Scientist: The target is an HPt domain-containing protein from Flavobacteriaceae, possibly one domain of a longer chain: MHWNTKIINPKELINISRGDDKIIYKYLLQFQELIPQRINSLKEYLKAKDRKQVRQLLHQMSPQIQFFGIEDLVKPIQQLELDYATMPIEELNKLVEIVIIKLNLAINDVNLVIKENF

The starting design is a 67-residue minibinder: MKKLSKEEKEKLLKELSYKYSYWSDELESYKSSDLDKNSPDYNFNVDLAIDKLKYLEDKFQEVLNNP

Backbone model:
């Protein structure tokens, strides 16, 4: 299997799947289904200035983000989880936008892996 | 697989046992939760916990079978 990815690190995905392409494909398809929905919800909660729901959604995504080895998201999400309630709204918007950009890059990585291997 | 000392085997088995208990508890937590069991979120979390438990079972066997 060829992992021509820019932001995803497939190490844990391969290990936990035990190299089984069917299991890997399942997780790739779940990512394609779930992450675009999460991006849309992030945008809605941010527009509503609902800081608790933004934090809760980022917390819910963390296991999948870690599983796909998206290291560039670790620090922004940690900062948001710690400071979501008190962070100036301009800083909150900026960090959530960074998260959304990197999630879209990860979706592109997943799409490419599927196209090239499945 | 590299050869492990008796002490390295014992330490690794304890770590694997702790991780197995953790993911077994996580799986039970998801199954007993109020989450929509048809949702992609439920499916991902249950799938991950099951696959982590299977991975840990394989690791147990690798360590136990090490000379």
């Amino acid at each position: 299997m060829h992992w021509n990815t820019k932001i995803i690190n497939p190490k844990e995905l391969i290990n936990i799947s035990r190299g089984d392409d069917k299991i890997i494909y399942k997780y790739l398809l779940q990512f394609q289904e779930l992450i675009p929905q999460r991006i849309n919800s992030l945008k809605e909660y941010l527009k509503a200035k609902d800081r608790k729901q933004v934090r809760q959604l980022l917390h819910q995504m963390s296991p999948q983000i870690q599983f796909f080895g998206i290291e560039d998201l670790v620090k922004p999400i940690q900062q948001l989880e710690l400071d979501y309630a008190t962070m100036p709204i301009e800083e909150l918007n900026k960090l959530v936008e960074i998260v959304i950009i990197k999630l879209n890059l990860a979706i592109n990585d997943v799409n490419l892996v599927i196209k090239e291997n499945f | 697989m590299k050869k492990l000392s008796k002490e390295e085997k014992e330490k690794l088995l304890k770590e694997l046992s702790y991780k197995y208990s953790y993911w077994s508890d996580e799986l039970e937590s998801y199954k007993s939760s109020d989450l929509d069991k048809n949702s992609p979120d439920y499916n991902f979390n249950v799938d991950l916990a099951i696959d982590k438990l299977k991975y840990l079972e394989d690791k147990f066997q690798e360590v136990l079978n090490n000379p």

Where do they meet?

Colleague: On a mostly helical surface, where the target offers I16, Y27, L34, P63 and F67 for packing, alongside charged E12, R18, K26 and R38. The binder mainly uses its third helix, with F44 and L48 against the target's aromatic rings, while its D41, D47 and D58 pair with target R38, K26 and R18. Every structure and effect here is computed, by comparing predicted interfaces, and none is measured.

Scientist: Call the best design so far the template. What happens in a round that changes the binder's D to P at position 51 and Y to H at position 55?

Colleague: The pair is computed to be strongly unfavorable, and the binder cannot be placed reliably. Its D51 pairs with target K26 and hydrogen-bonds to Y27, while its Y55 rests on target N15 and I16. Proline removes that charge and probably disrupts the helix, though histidine may share the blame.

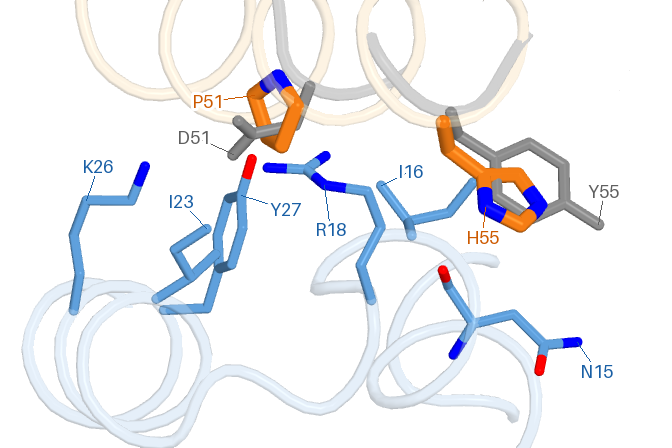
Positions 51 (D to P) and 55 (Y to H) near target N15, I16, K26 and Y27, with the variant overlaid on the earlier pose, old side chains gray, new ones orange and target residues blue. In every panel, a dashed line is a polar contact in that particular model; the text follows the consensus of the predictions, so the two can differ.

Scientist: How about D to L at position 47 with K to W at position 54?

Colleague: That is a large predicted loss, again without a trustworthy pose. Leucine cannot reproduce the polar bonds from binder D47 to target K26 and Q30, and tryptophan adds bulk beside target R18. Which matters is unresolved.

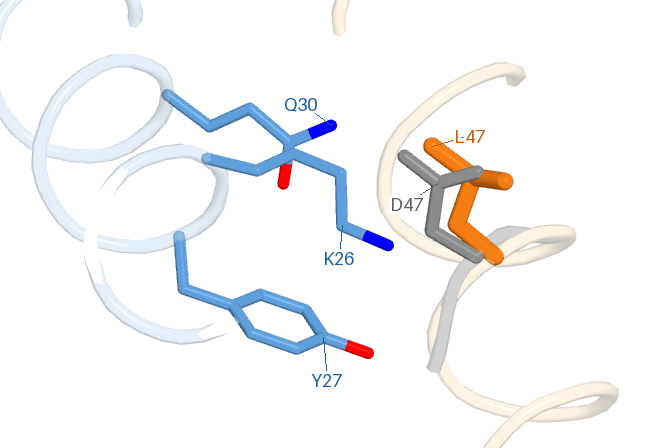
D to L at position 47, near target K26, Y27 and Q30.

Scientist: And D to E at position 47 alone?

Colleague: It is predicted to bind far better and becomes the template. Glutamate keeps the salt bridge to target K26 and the hydrogen bonds to Y27 and Q30, so local contacts explain little. Elsewhere, binder W23 reaches target F67, D41 bonds to target Q64, and F44 trades target P63 and F67 for F31. Perhaps the extra length lets this particular design settle differently.

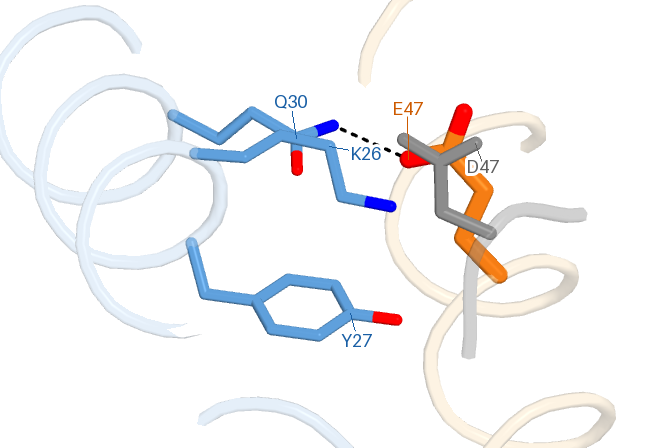
D to E at position 47, with target K26, Y27 and Q30.

Scientist: From there, what about L to M at position 35 and E to M at position 47?

Colleague: This variant is predicted to bind much worse. Position 35, in the second helix, loses hold of target Q60. Binder M47 still lies against target K26 and Y27, without the salt bridge or the bond to Q30. The newly gained contacts of binder W23, D41 and F44 disappear, suggesting a wider shift that cannot be assigned to either substitution.

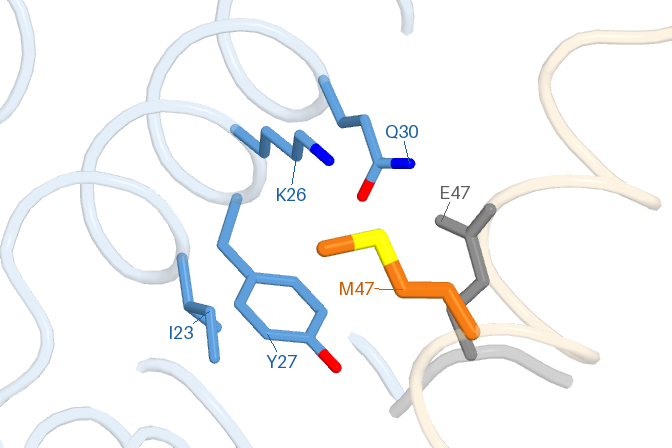
E to M at position 47, beside target I23, K26, Y27 and Q30.

Scientist: Suppose we take W to F at position 23, N to A at position 45 and I to T at position 50.

Colleague: Together they are computed to be very unfavorable. In the first helix, binder W23 covers target Q66 and F67, which the smaller ring fails to hold. Alanine gives up the hydrogen bonds from binder N45 to target Q64 and the Q60 backbone. Position 50 makes no lasting contact either way, so the other two are likelier causes.

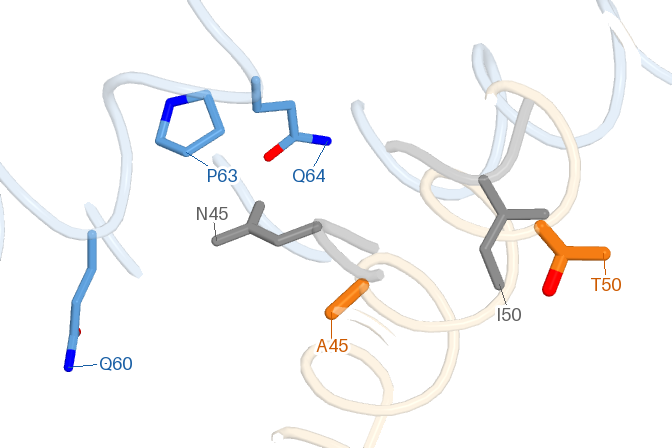
N to A at position 45 and I to T at position 50, shown with target Q60, P63 and Q64.

Scientist: What comes of N to A at position 43 and A to Y at position 49?

Colleague: A predicted gain, and both enter the template. Binder N43 only grazes target Q30, so there is little to lose. Y49 reaches target P63 and F67, nonpolar rings well suited to an aromatic partner, where alanine has no steady contact. Binder Y30 also gains a bond to the target's Q60 backbone. The new tyrosine plausibly drives the gain, but it is not tested alone.

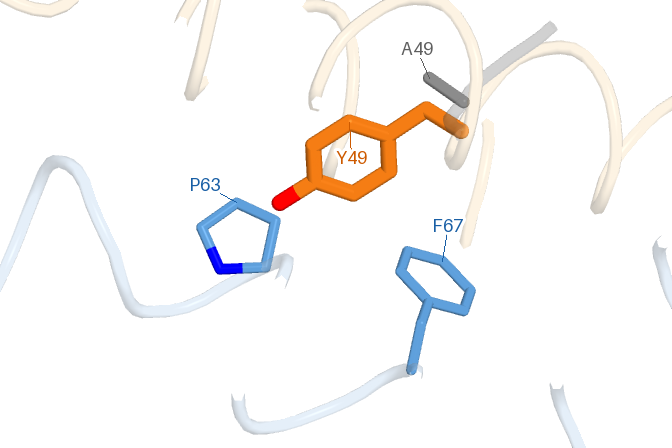
A to Y at position 49, with target P63 and F67.

Scientist: Now S to N at position 33, D to W at position 41 and F to Y at position 44?

Colleague: The predictions make this a large loss. In the binder's loops, position 33 loses its hydrogen bond to target H59, and W41 packs against target L34 and I35 but forfeits the salt bridge to R38. Binder Y44 keeps target Q30 and L34 while leaving Y27, Q64 and F68. Its hydroxyl may fit poorly there, although any of the three could be responsible.

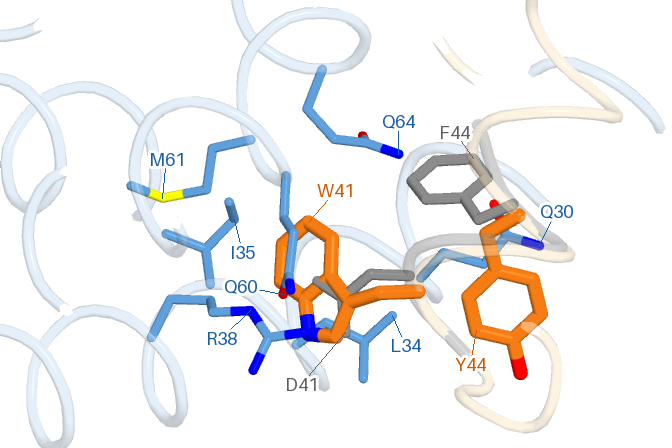
F to Y at position 44 and D to W at position 41, among target Q30, L34, I35, R38 and Q64.

Scientist: Does S to A at position 32 matter?

Colleague: It is computed to be about neutral, so the template stands. Neither side chain at this first-helix position stays in touch with the target.

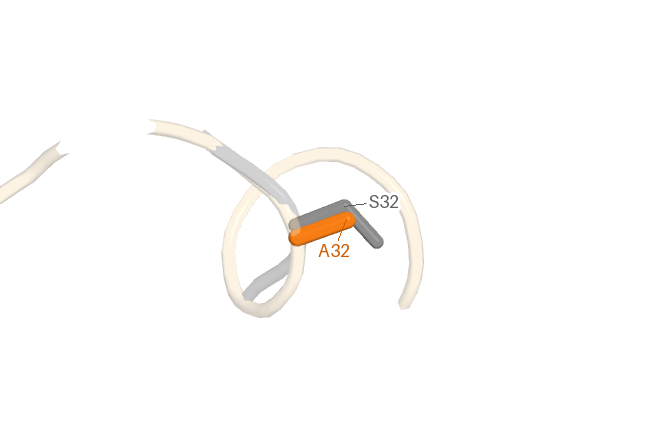
S to A at position 32, with no target residue near enough to draw.

Scientist: What about N to L at position 45 with K to Q at position 54?

Colleague: Predicted binding is far worse. Leucine still lies against target Q60, P63 and Q64, but cannot make asparagine's hydrogen bonds. Binder Q54 eases a like-charge encounter with target R18 while nearly losing touch with it. Both variants lacking binder N45 fare badly, which hints that its amide matters, though neither isolates it.

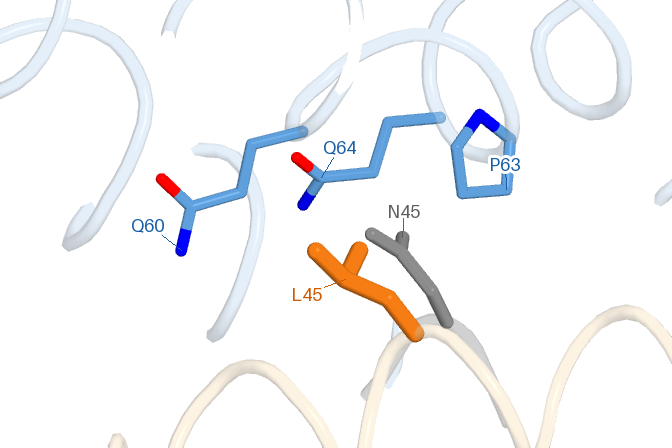
N to L at position 45, beside target Q60, P63 and Q64.

Scientist: Take Y to F at position 30, F to Y at position 44 and K to P at position 52.

Colleague: These are computed to be highly unfavorable, leaving no dependable pose. Binder position 30 sheds the hydroxyl suited to bonding with the target's Q60 backbone, while position 44 gains one in largely nonpolar surroundings. Proline removes binder K52's salt bridge to target E12 and may break the third helix. The effects cannot be separated.

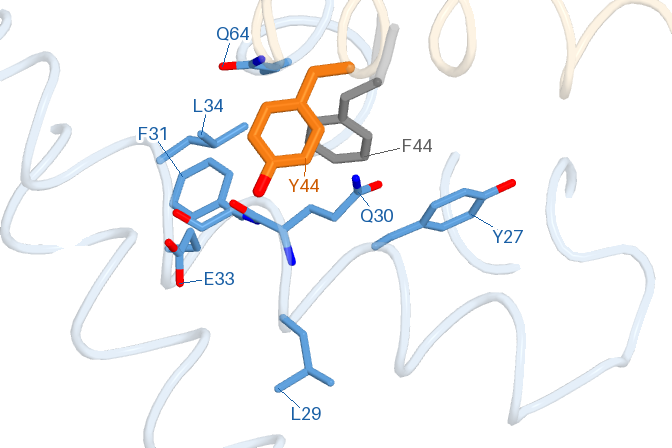
F to Y at position 44, overlaid on the earlier pose near target Y27, Q30, F31, L34 and Q64.

Scientist: And E to Q at position 26 with K to D at position 54?

Colleague: The prediction hardly moves, and neither is kept. Binder position 26 has no stable target contact before or after. Binder D54 replaces the like-charge pairing with a backbone hydrogen bond to target R18, but forms no salt bridge, so that repulsion seems a minor concern.

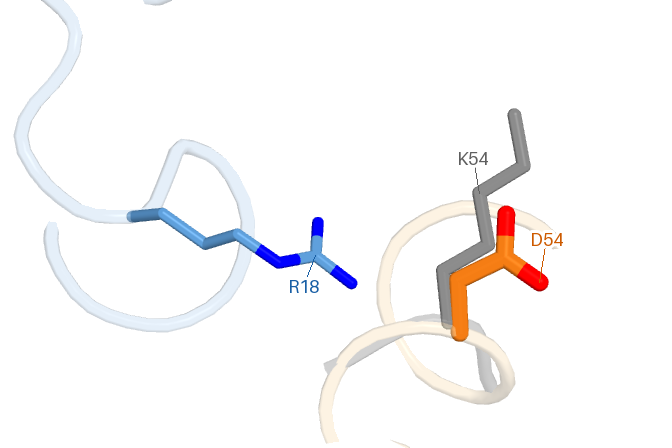
K to D at position 54, next to target R18.

Scientist: How does the binder fare with L to V at position 35, D to T at position 36 and L to M at position 48?

Colleague: It is predicted to bind better, and all three carry forward. Binder V35 keeps target H59 and Q60, adding Q56 and a backbone hydrogen bond to Q60, while T36 merely brushes that area. Binder M48 retains leucine's target partners Y27, Q64 and F67 and extends to I16, P63 and F68. Flexible methionine may fill this hydrophobic patch more fully, though the credit belongs to the set.

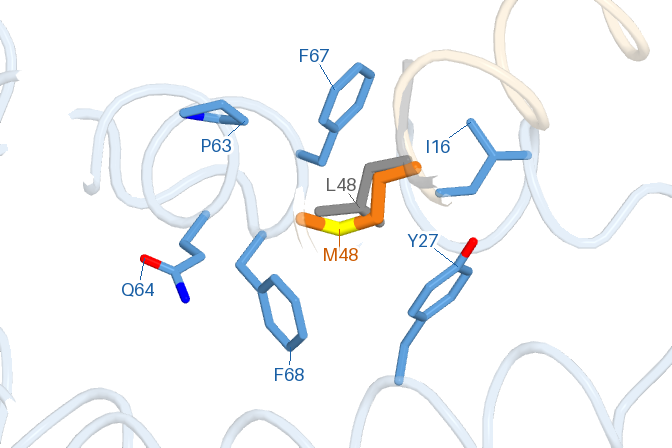
L to M at position 48, among target I16, Y27, P63, Q64, F67 and F68.

Scientist: What if we combine S to Y at position 39, M to L at position 48 and Y to Q at position 55?

Colleague: The result is a predicted loss. Binder Y39 spreads from target Q60 onto R38, L57, M61 and Q64, and binder Q55 keeps target N15 and R18 while adding I16. But binder L48 lets go of target I16, Q64 and F68. That fits a preference for methionine without proving it, and shows that added contacts elsewhere guarantee nothing.

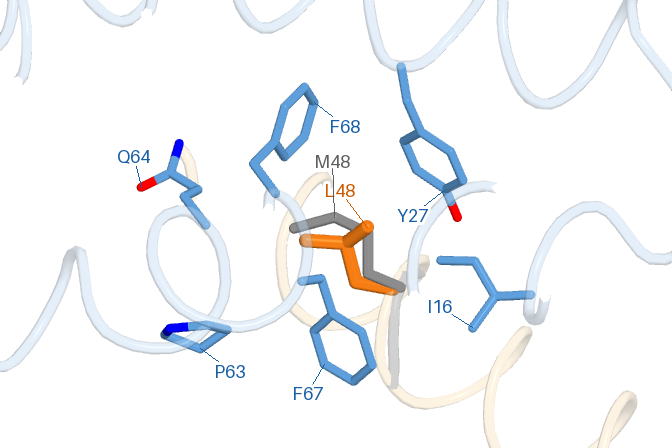
M to L at position 48, with target I16, Y27, P63, Q64, F67 and F68.

Scientist: What does E to D at position 47 do in this template?

Colleague: It is computed to make little difference, so glutamate stays. Aspartate loses the salt bridge to target K26 but retains packing and a backbone hydrogen bond with Y27. Glutamate's earlier advantage apparently depends on the rest of the design.

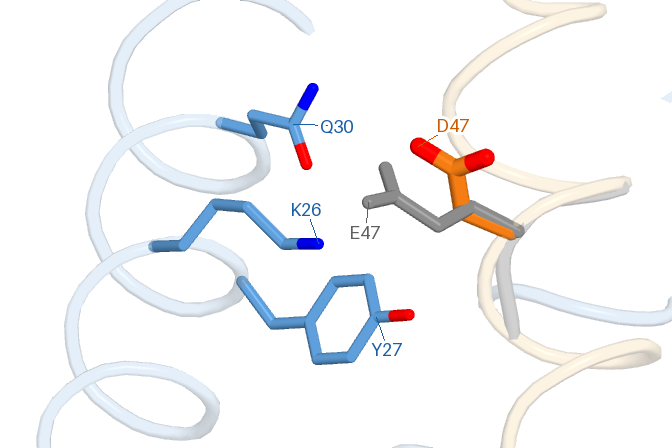
E to D at position 47, near target K26, Y27 and Q30.

Scientist: And E to F at position 47?

Colleague: Predicted binding is about the same, with no change of template. Phenylalanine holds target Y27 as aspartate does, suggesting that charge is dispensable here.

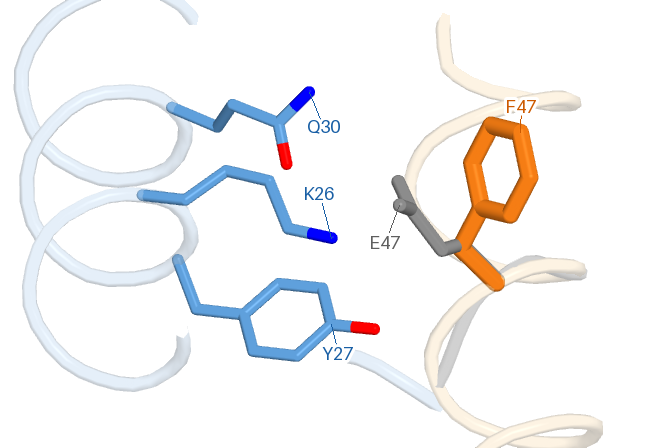
E to F at position 47, near target K26, Y27 and Q30.

Scientist: What about E to I at position 47?

Colleague: Neither a clear gain nor a clear loss is predicted, and the template remains. Isoleucine only skims target K26 and Y27, while binder D51 picks up packing on Y27. Other positions now seem to carry the interface.

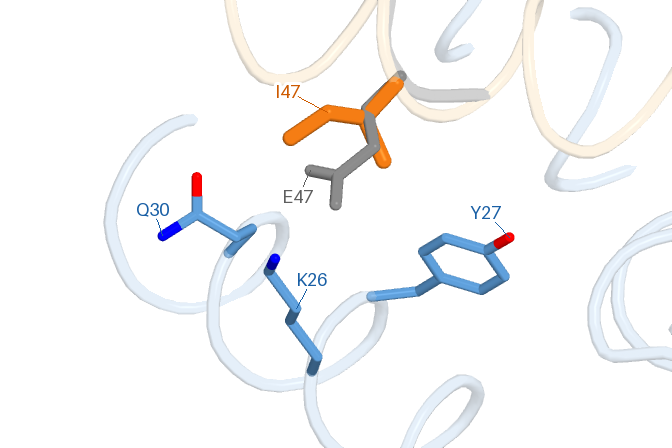
E to I at position 47, near target K26, Y27 and Q30.

Scientist: So which design is best overall?

Colleague: The one carrying V35, T36, A43, E47, M48 and Y49. It has a confidently modelled interface and is predicted to bind far better than the start: MKKLSKEEKEKLLKELSYKYSYWSDELESYKSSDVTKNSPDYAFNVEMYIDKLKYLEDKFQEVLNNP

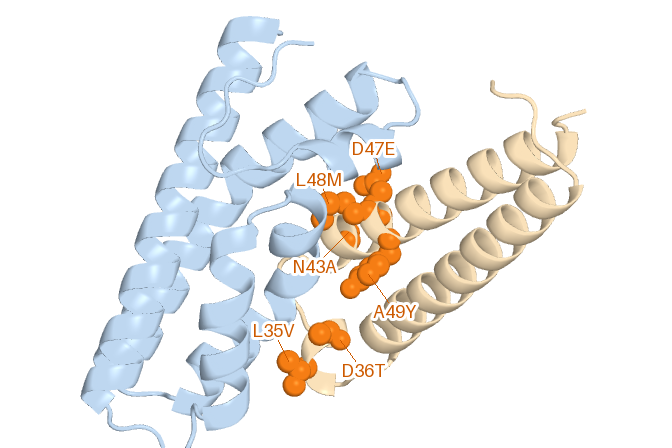
The final complex, with the target pale blue, the binder pale orange and side chains that differ from the start as orange spheres.

Scientist: What does this target want from a binder?

Colleague: The predictions favor broad hydrophobic coverage of target Y27, P63, F67 and F68, shared among the binder's phenylalanine at 44, flexible methionine at 48 and large aromatics at 23 and 49. Beside these, binder Y30 and N45 supply hydrogen bonds to the target's Q60 backbone, with compact V35 nearby. Complementary charges border the patch: binder D41 meets target R38, binder D51 and D58 meet R18, and binder K52 meets E12. Position 47 benefits from glutamate early but becomes tolerant, and position 32 accepts serine or alanine.

The predictions argue against proline in the third helix, tyrosine at 44, and removing the amide at 45 or the acid at 41. Those warnings all come from combined substitutions, so each is an inference.